The surface covered by the binder was mostly helical, with neighbouring strands and loops completing the site. It offered a mixture of aromatic, aliphatic and charged side chains, and it belonged to a winged helix-turn-helix transcriptional regulator from Actinomycetes.

Target sequence: MALPRTYESQNCSIARSLEVVGDRWTLLVIRSAFEGVRRFDDFQDVLGVARNVLTDRLNRLCDEGIMRRVPYQVRPERHEYRLTRKGVELWPAMMTLLMWGDRHYAPEGAPGDRRPSGL

The binder was a nanobody (VHH), with this starting sequence: QVQLQESGGGLVQAGGSLRLSCAASGSIFGIYAMGWYRQAPGKLRELVAAILDDGGTIYADSVKGRFTISRDNAKNTVYLQMNSLKAEDTAVYYCNAVANVDGNWIPYWGQGTQVTVSS

The predicted pose of the binder on its target:
Amino acid sequence: MALPRTYESQNCSIARSLEVVGDRWTLLVIRSAFEGVRRFDDFQDVLGVARNVLTDRLNRLCDEGIMRRVPYQVRPERHEYRLTRKGVELWPAMMTLLMWGDRHYAPEGAPGDRRPSGL
Amino acid sequence: QVQLQESGGGLVQAGGSLRLSCAASGSIFGIYAMGWYRQAPGKLRELVAAILDDGGTIYADSVKGRFTISRDNAKNTVYLQMNSLKAEDTAVYYCNAVANVDGNWIPYWGQGTQVTVSS
Repeated sequence: MALPRTYESQNCSIARSLEVVGDRWTLLVIRSAFEGVRRFDDFQDVLGVARNVLTDRLNRLCDEGIMRRVPYQVRPERHEYRLTRKGVELWPAMMTLLMWGDRHYAPEGAPGDRRPSGL
Repeated sequence: QVQLQESGGGLVQAGGSLRLSCAASGSIFGIYAMGWYRQAPGKLRELVAAILDDGGTIYADSVKGRFTISRDNAKNTVYLQMNSLKAEDTAVYYCNAVANVDGNWIPYWGQGTQVTVSS
């Protein structure tokens, strides 16, 4: 018997939030948007994710009002993805997740990226 | 474009106090969050404190009870009152703001200010 693919049997706001942002890559798409990535090909380049997966994640984020499409070219029509106010309200959650990850999983003393430019 | 200017860093004895300030300037349509990160030599950067536009605050566990973040929305300025300073607080402190410029919510960073706590 396969487990449910949704959390419909869970009655909590964390479960409801995971229905929106809990799929693989979704939070990294949001992180990239906070870092100024706006165009499909740039998201794909930064994340290395398959085109169909990225399409699904961006469509879902737009359907949920976390991101919005903004045209920047008419012929052919091209648009970029920008965070909405609803989307930017995820900033504190992203920062606390980053802090937790740094505390428990980041290599100690490594000379890697220690600049504040990373989310 | 947004520029963040930190001030108030310096040398202080253990047990002492400092107050950091950071003013945001530029074509800003709104600031969702302002805050402070720090980085000591050979260590990963860490969030110290953040304050949201509704007054909500986030503090790292290591500074709770000793540091207080506040913001002056009329001046687009964030303050960090640092009391009971310890040697472990020695770091470069970076100001951060999640700001809207021309419809884009993007984190902006200051150049940093040195805080040194002597024994």

All structures and binding effects described here were computed, not measured. Residues are numbered sequentially along each chain, without an antibody numbering scheme. Each variant was made from the best design so far, called the reference, and compared with it. The starting design was the first reference.

Y32D replaced the binder's Tyr32, a CDR1 residue that lay against target Arg85, Val88, Glu89 and Pro92. Scoring it suggested unchanged binding, and it was not kept. In a shifted pose, Asp32 formed a salt bridge with Arg85 and still touched Val88, while binder Ala33, Ala50 and Leu52 gained contacts. These gains may have been offset by the lost ring and by the like charge of Glu89 nearby.

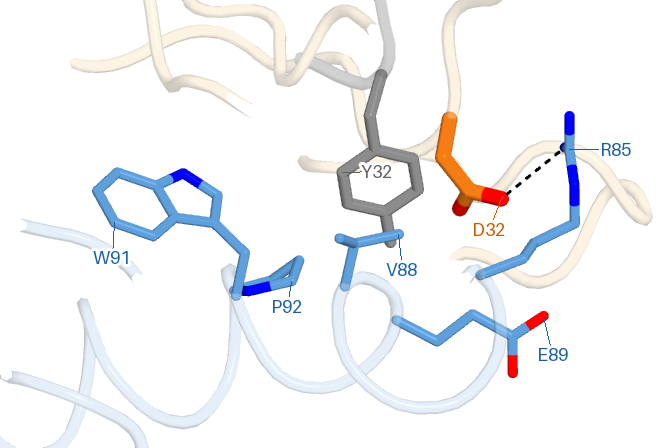
Y32D, with the old side chain in gray, the new one in orange, and target Arg85, Val88, Glu89, Trp91 and Pro92 in blue. These views use one predicted model apiece and draw its polar contacts as dashes; a bond that most other predictions lack is treated as absent in the text.

In CDR2, L52H changed a leucine that rested on target Pro92. Modelled in complex with the target, this variant was seemingly a weaker binder. No reliable pose emerged, but a polar imidazole may have suited the nonpolar proline ring less well than leucine did.

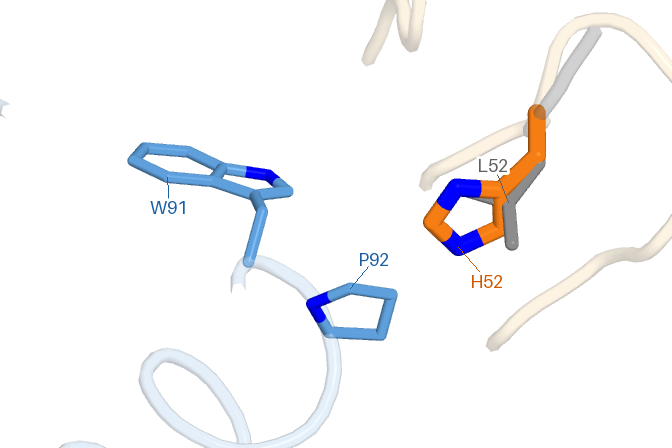
L52H, laid onto the reference pose beside target Trp91 and Pro92.

Y32D/V98Q/N104Y combined the aspartate at position 32 with two CDR3 replacements. Binder Val98 had touched target Trp91, and binder Asn104 had both leaned on and hydrogen-bonded to target Arg82. The binder ended up with far worse predicted binding and could not be placed with confidence. Since Y32D alone had been neutral, suspicion fell on the other replacements or on the combination.

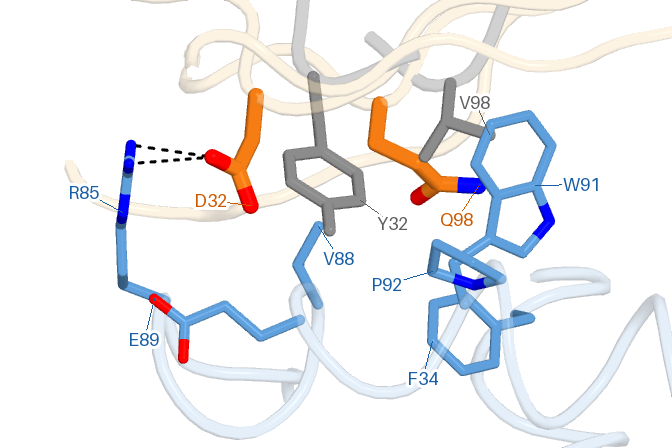
Y32D and V98Q among target Phe34, Arg85, Val88, Glu89, Trp91 and Pro92.

D53W exchanged a CDR2 aspartate that formed a salt bridge with target Arg85. The calculation suggested poorer binding and left the pose uncertain. Tryptophan can stack against arginine, but it carries no charge, so the loss of the ion pair was a plausible cause.

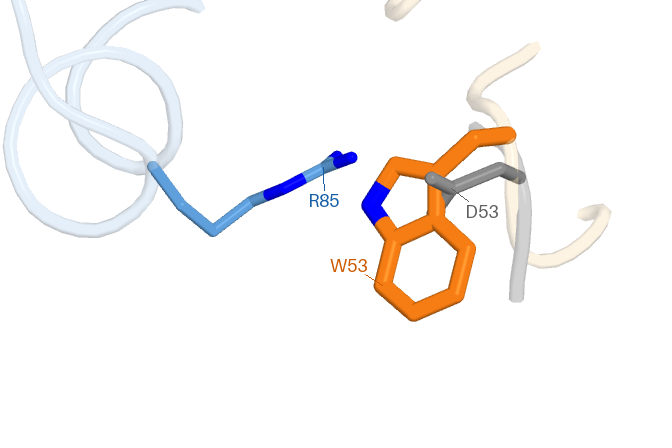
D53W beside target Arg85.

Y32R put arginine in place of the tyrosine that spanned target Arg85, Val88, Glu89 and Pro92. In the model, this variant appeared to be a far weaker binder, with no dependable pose. A negative charge had been tolerated here, which suggested that repulsion from Arg85 mattered more than the missing ring.

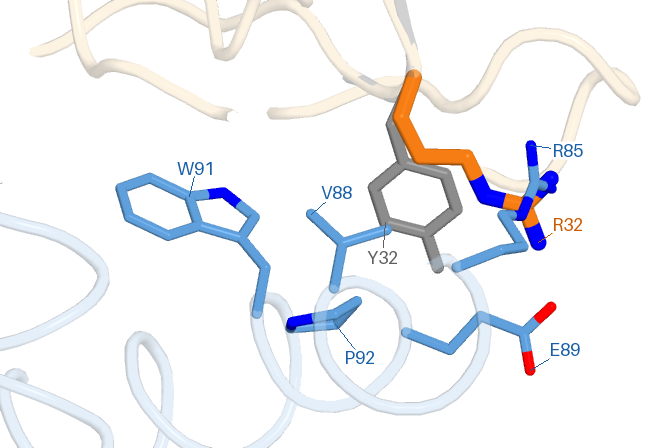
Y32R, laid onto the reference pose with target Arg85, Val88, Glu89, Trp91 and Pro92.

V98A shortened the CDR3 valine that touched target Trp91. With this replacement, the binder was predicted to bind worse. Its contacts could not be assigned, although alanine was probably too short to maintain the hydrophobic contact with the indole.

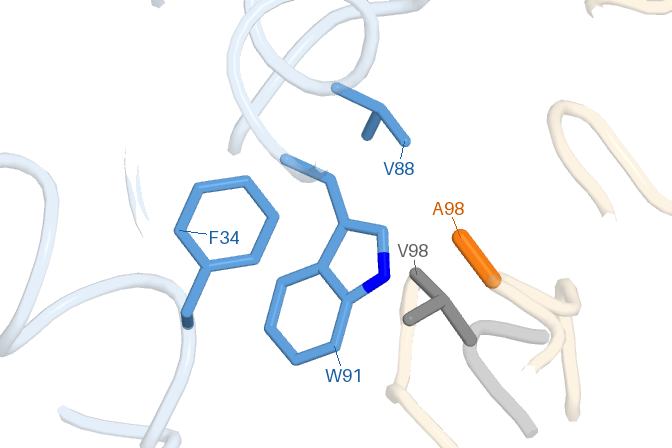
V98A near target Phe34, Val88 and Trp91.

Further along CDR3, W105L replaced a tryptophan that sat against target Val88. Scoring it suggested much poorer binding, and no convincing pose was found. Leucine is also hydrophobic, so the position seemed to need something more, perhaps the breadth of the flat indole ring.

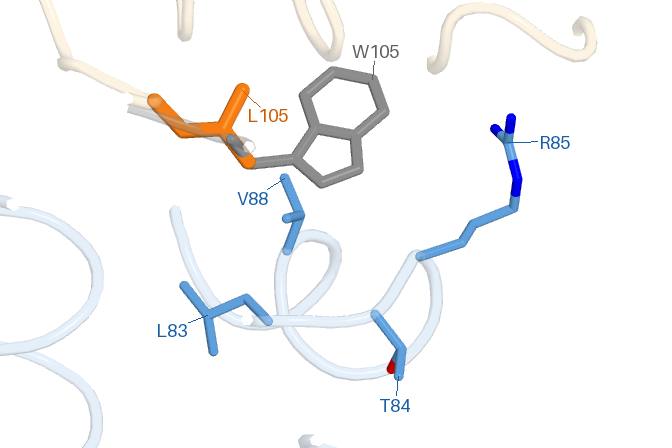
W105L with target Leu83, Thr84, Arg85 and Val88.

D53S substituted serine for the aspartate paired with target Arg85. The modelled variant was seemingly a much weaker binder, and its placement was uncertain. Both a bulky and a small neutral residue had now fared badly here, pointing to the lost negative charge as the shared problem.

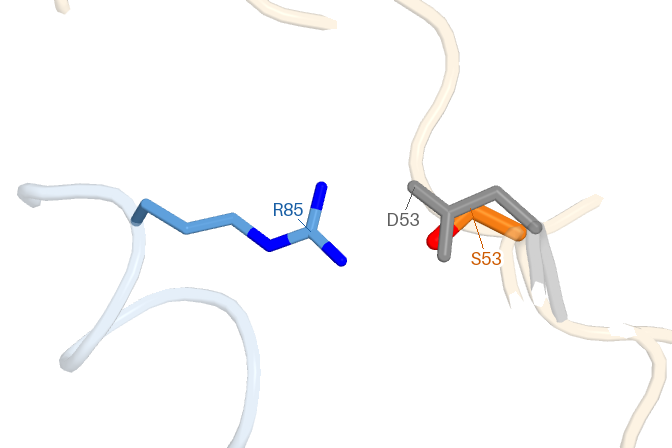
D53S, laid onto the reference pose next to target Arg85.

Y32K/N96G/G103L altered the tyrosine beside target Arg85 and two CDR3 residues at the margin of the interface. Binder Asn96 had only grazed target Trp91, as binder Gly103 had target Arg68 and Arg82. Predicted binding ended up far worse, without a trustworthy pose. The lysine recalled the positive charge of Y32R, but removing one glycine and adding another could also have disturbed CDR3.

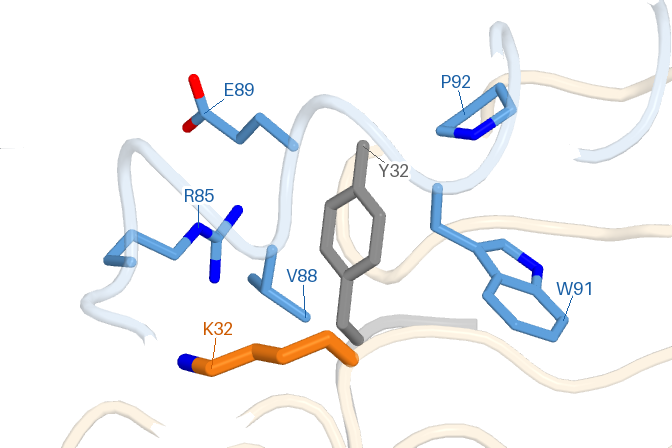
Y32K, laid onto the reference pose with target Arg85, Val88, Glu89, Trp91 and Pro92.

G30E added a side chain to a CDR1 position that had no consistent contact with the target. The calculation suggested much better binding, and this variant became the reference. Glu30 formed a salt bridge with target Arg85, giving it an acidic partner in addition to binder Asp53. Elsewhere, binder Ile58 reached target Thr96, and binder Trp105 gained packing with target Leu83 and a backbone hydrogen bond to target Arg38. The new ion pair may have helped seat the whole binder.

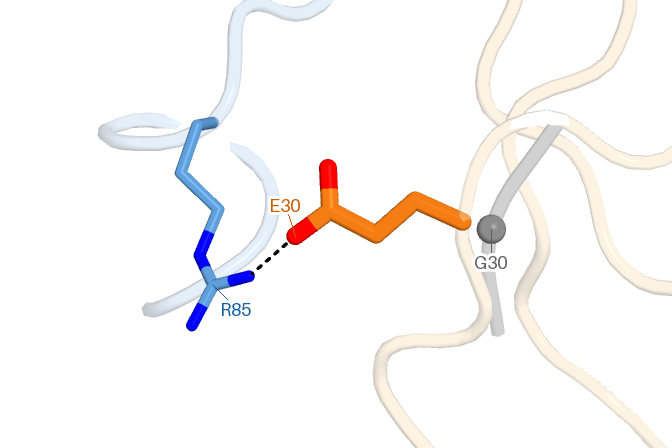
G30E beside target Arg85.

P107E replaced a CDR3 proline that lay against target Phe34. Modelled with the target, the variant was seemingly a stronger binder, and it was carried forward along with G30E. Glu107 kept the Phe34 contact, added a hydrogen bond between their backbones, and also hydrogen-bonded to target Trp91. Proline has no backbone NH to donate, so supplying one may explain part of the gain. The improvement came even though binder Trp105 lost its bond to target Arg38 and its packing against target Arg85.

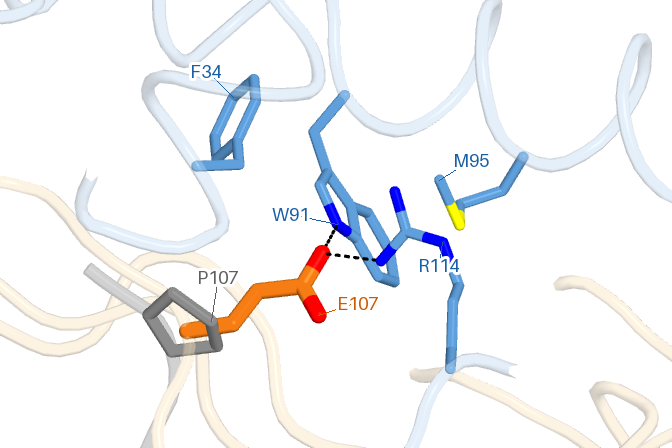
P107E among target Phe34, Trp91, Met95 and Arg114.

Y32F removed the hydroxyl from the ring that covered target Arg85, Val88, Glu89 and Pro92. As for binding, the variant was expected to do about as well as before, and the reference stayed. Phe32 retained those contacts and added target Trp91, while binder Trp109 lost touch with target Pro116. The hydroxyl apparently contributed little.

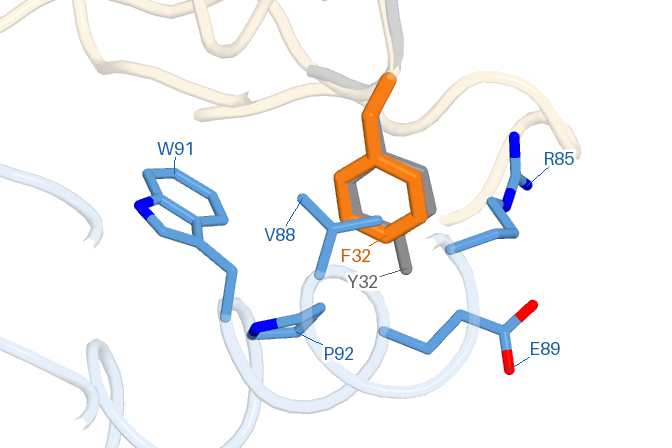
Y32F with target Arg85, Val88, Glu89, Trp91 and Pro92.

Y32F/G103D/I106G joined that same replacement to two in CDR3. Binder Gly103 had made a backbone hydrogen bond to target Arg68, and binder Ile106 had merely brushed target Ala33, Phe34 and Gly36. Scoring the combination suggested better binding, and all three replacements entered the reference.

Asp103 formed a salt bridge with target Arg68 and backbone hydrogen bonds to Arg68 and Arg82. Phe32 again reached target Trp91, while Gly106 made only glancing contact with target Phe34 and Arg38. Binder Trp105 recovered its contacts with Arg38 and Arg85, whereas binder Asp102 lost its bond to Arg82 and binder Trp109 left Pro116. The new salt bridge was an attractive explanation, but the flexibility of Gly106 could also have helped, and neither replacement was tested alone.

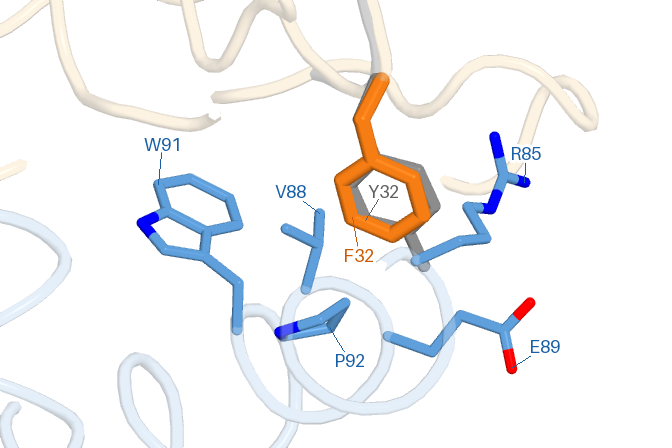
Y32F within the triple variant, with target Arg85, Val88, Glu89, Trp91 and Pro92.

F29E changed a CDR1 phenylalanine that made no lasting contact with the target. In the modelled complex, this variant seemed no different as a binder, and it was not retained. Glu29 found no partner either. Compared with neighbouring Glu30, it suggested that an added acid was useful only where it could reach the target.

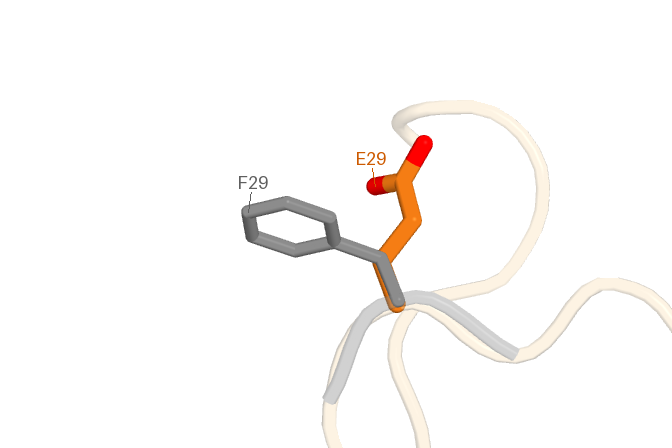
F29E, with no target residue close enough to be drawn.

F32K/D53G/G106P changed a residue in each CDR. Binder Phe32 had covered the target helix from Arg85 to Pro92, Asp53 had paired with target Arg85, and Gly106 had skimmed target Phe34 and Arg38. The binder ended up binding far worse in the prediction, with no reliable pose. Placing a positive charge near Arg85 while removing an acidic partner fitted the earlier losses, although proline could also have strained CDR3.

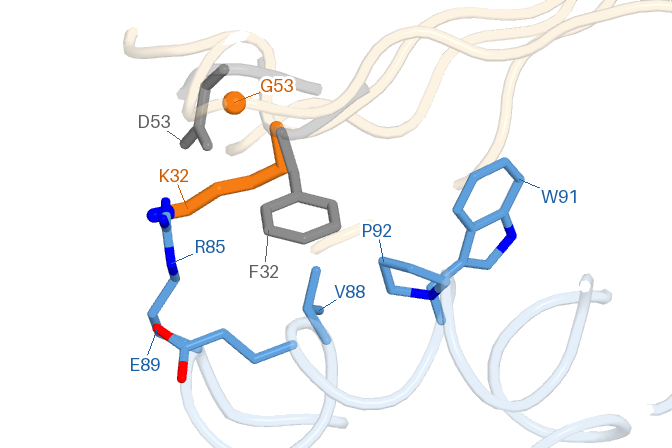
F32K and D53G, laid onto the reference pose with target Arg85, Val88, Glu89, Trp91 and Pro92.

I58A trimmed a CDR2 isoleucine that nestled against target Pro92 and Met99. The calculation suggested poorer binding. Ala58 made no consistent contact with the target, so the loss of hydrophobic packing was the likely cost.

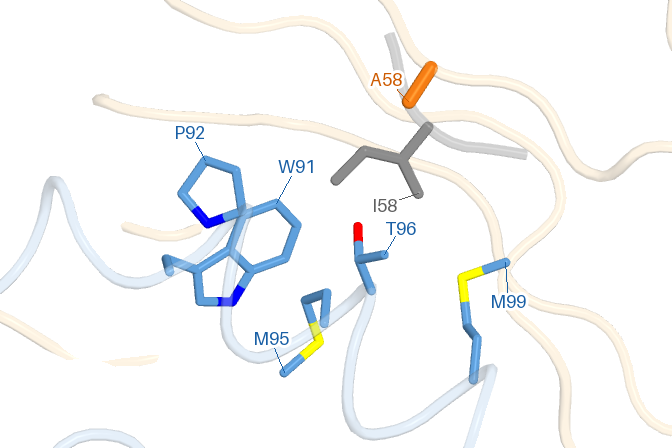
I58A near target Trp91, Pro92, Met95, Thr96 and Met99.

A99L enlarged a CDR3 alanine that had no regular partner on the target. Once modelled, this variant appeared to bind much like the reference, and it was set aside. Leu99 did not engage the target either, which probably explained the indifference. A new contact between binder Arg45 and target Pro116 brought no evident benefit.

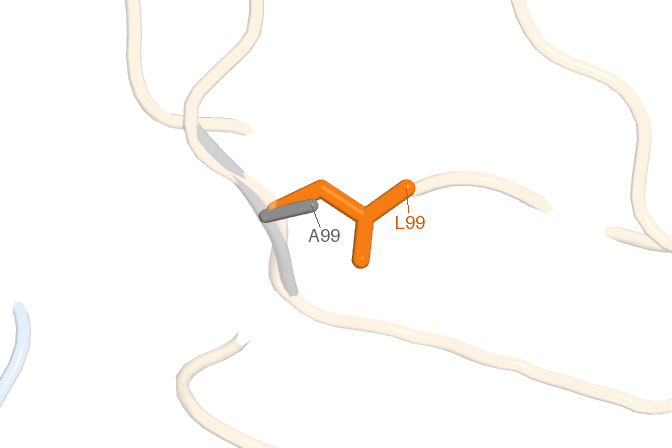
A99L, with no target residue near enough to be shown.

F32Y restored the hydroxyl to the ring lying on target Arg85, Val88, Glu89, Trp91 and Pro92. Predicted binding ended up about the same, and the reference kept phenylalanine. Tyr32 held all of those contacts except Trp91. This reversal implied that the gain from Y32F/G103D/I106G had come from one or both of its CDR3 replacements.

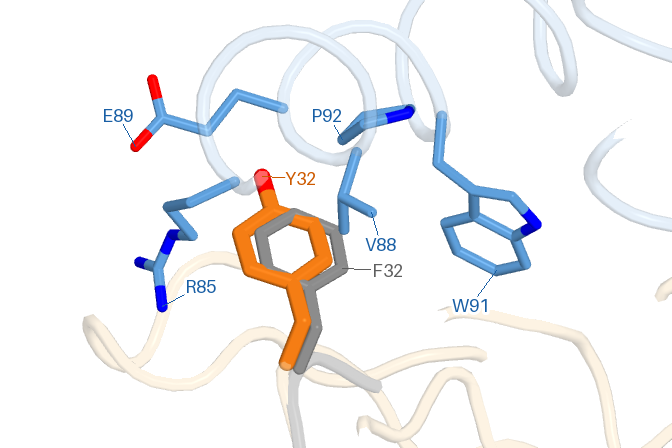
F32Y with target Arg85, Val88, Glu89, Trp91 and Pro92.

E30D/A33L/I58W shortened the acid paired with target Arg85, enlarged a CDR1 alanine touching target Trp91, and replaced the isoleucine on target Pro92 and Met99. Scoring these together suggested poorer binding. Asp30 kept the salt bridge and Leu33 still touched Trp91, but Trp58 had no stable contact. Binder Ala50 and Leu52 parted from Trp91, and binder Leu47 from target Met95. In exchange, binder Tyr37 met Met95 and binder Asp103 formed a salt bridge with target Arg82. The added bulk may have spoiled a close fit, though no single replacement could be blamed.

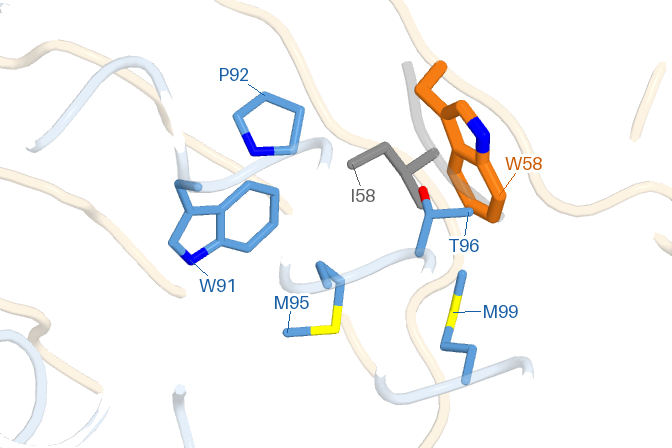
I58W near target Trp91, Pro92, Met95, Thr96 and Met99.

The best design overall was G30E/Y32F/G103D/I106G/P107E. It was predicted to bind far better than the starting nanobody, with a confidently modelled interface.

Final sequence: QVQLQESGGGLVQAGGSLRLSCAASGSIFEIFAMGWYRQAPGKLRELVAAILDDGGTIYADSVKGRFTISRDNAKNTVYLQMNSLKAEDTAVYYCNAVANVDDNWGEYWGQGTQVTVSS

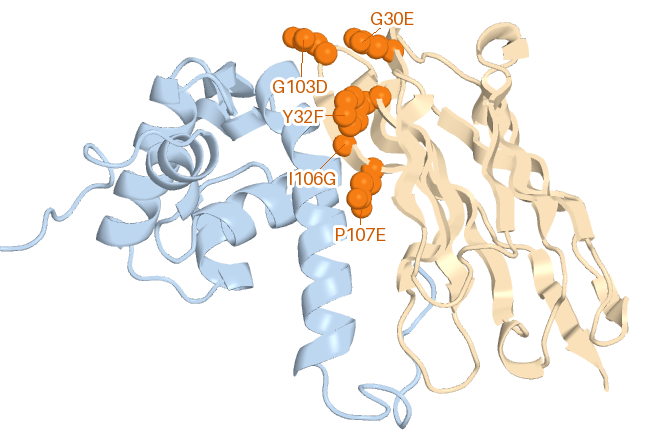
The whole final complex, with the target in pale blue, the binder in pale orange, and side chains that differ from the start as orange spheres.

For this target, the predictions favored well-placed acids around a closely fitted hydrophobic centre. Target Arg85 was best served by binder Glu30 and Asp53 together. In CDR3, glutamate was preferred to proline at position 107, where it hydrogen-bonded to target Phe34 and Trp91. Binder Asp103, facing target Arg68, was favored in combination with Gly106. Framework Asp61 also paired with target Arg103, although its contribution was never tested.

The favored nonpolar residues on the binder were Leu52 against target Trp91 and Pro92, Ile58 against Pro92 and Met99, Val98 against Phe34 and Trp91, and the large Trp105 against Leu83, Thr84, Arg85 and Val88. Binder position 32 accepted either phenylalanine or tyrosine, and even aspartate in the starting design. The predictions argued against a positive charge at that position, a neutral residue at 53, histidine at 52, and smaller side chains at 58, 98 or 105. Added bulk at 33 and 58 remained suspect, while the replacements at 29 and 99, which did not engage the target, offered no predicted gain.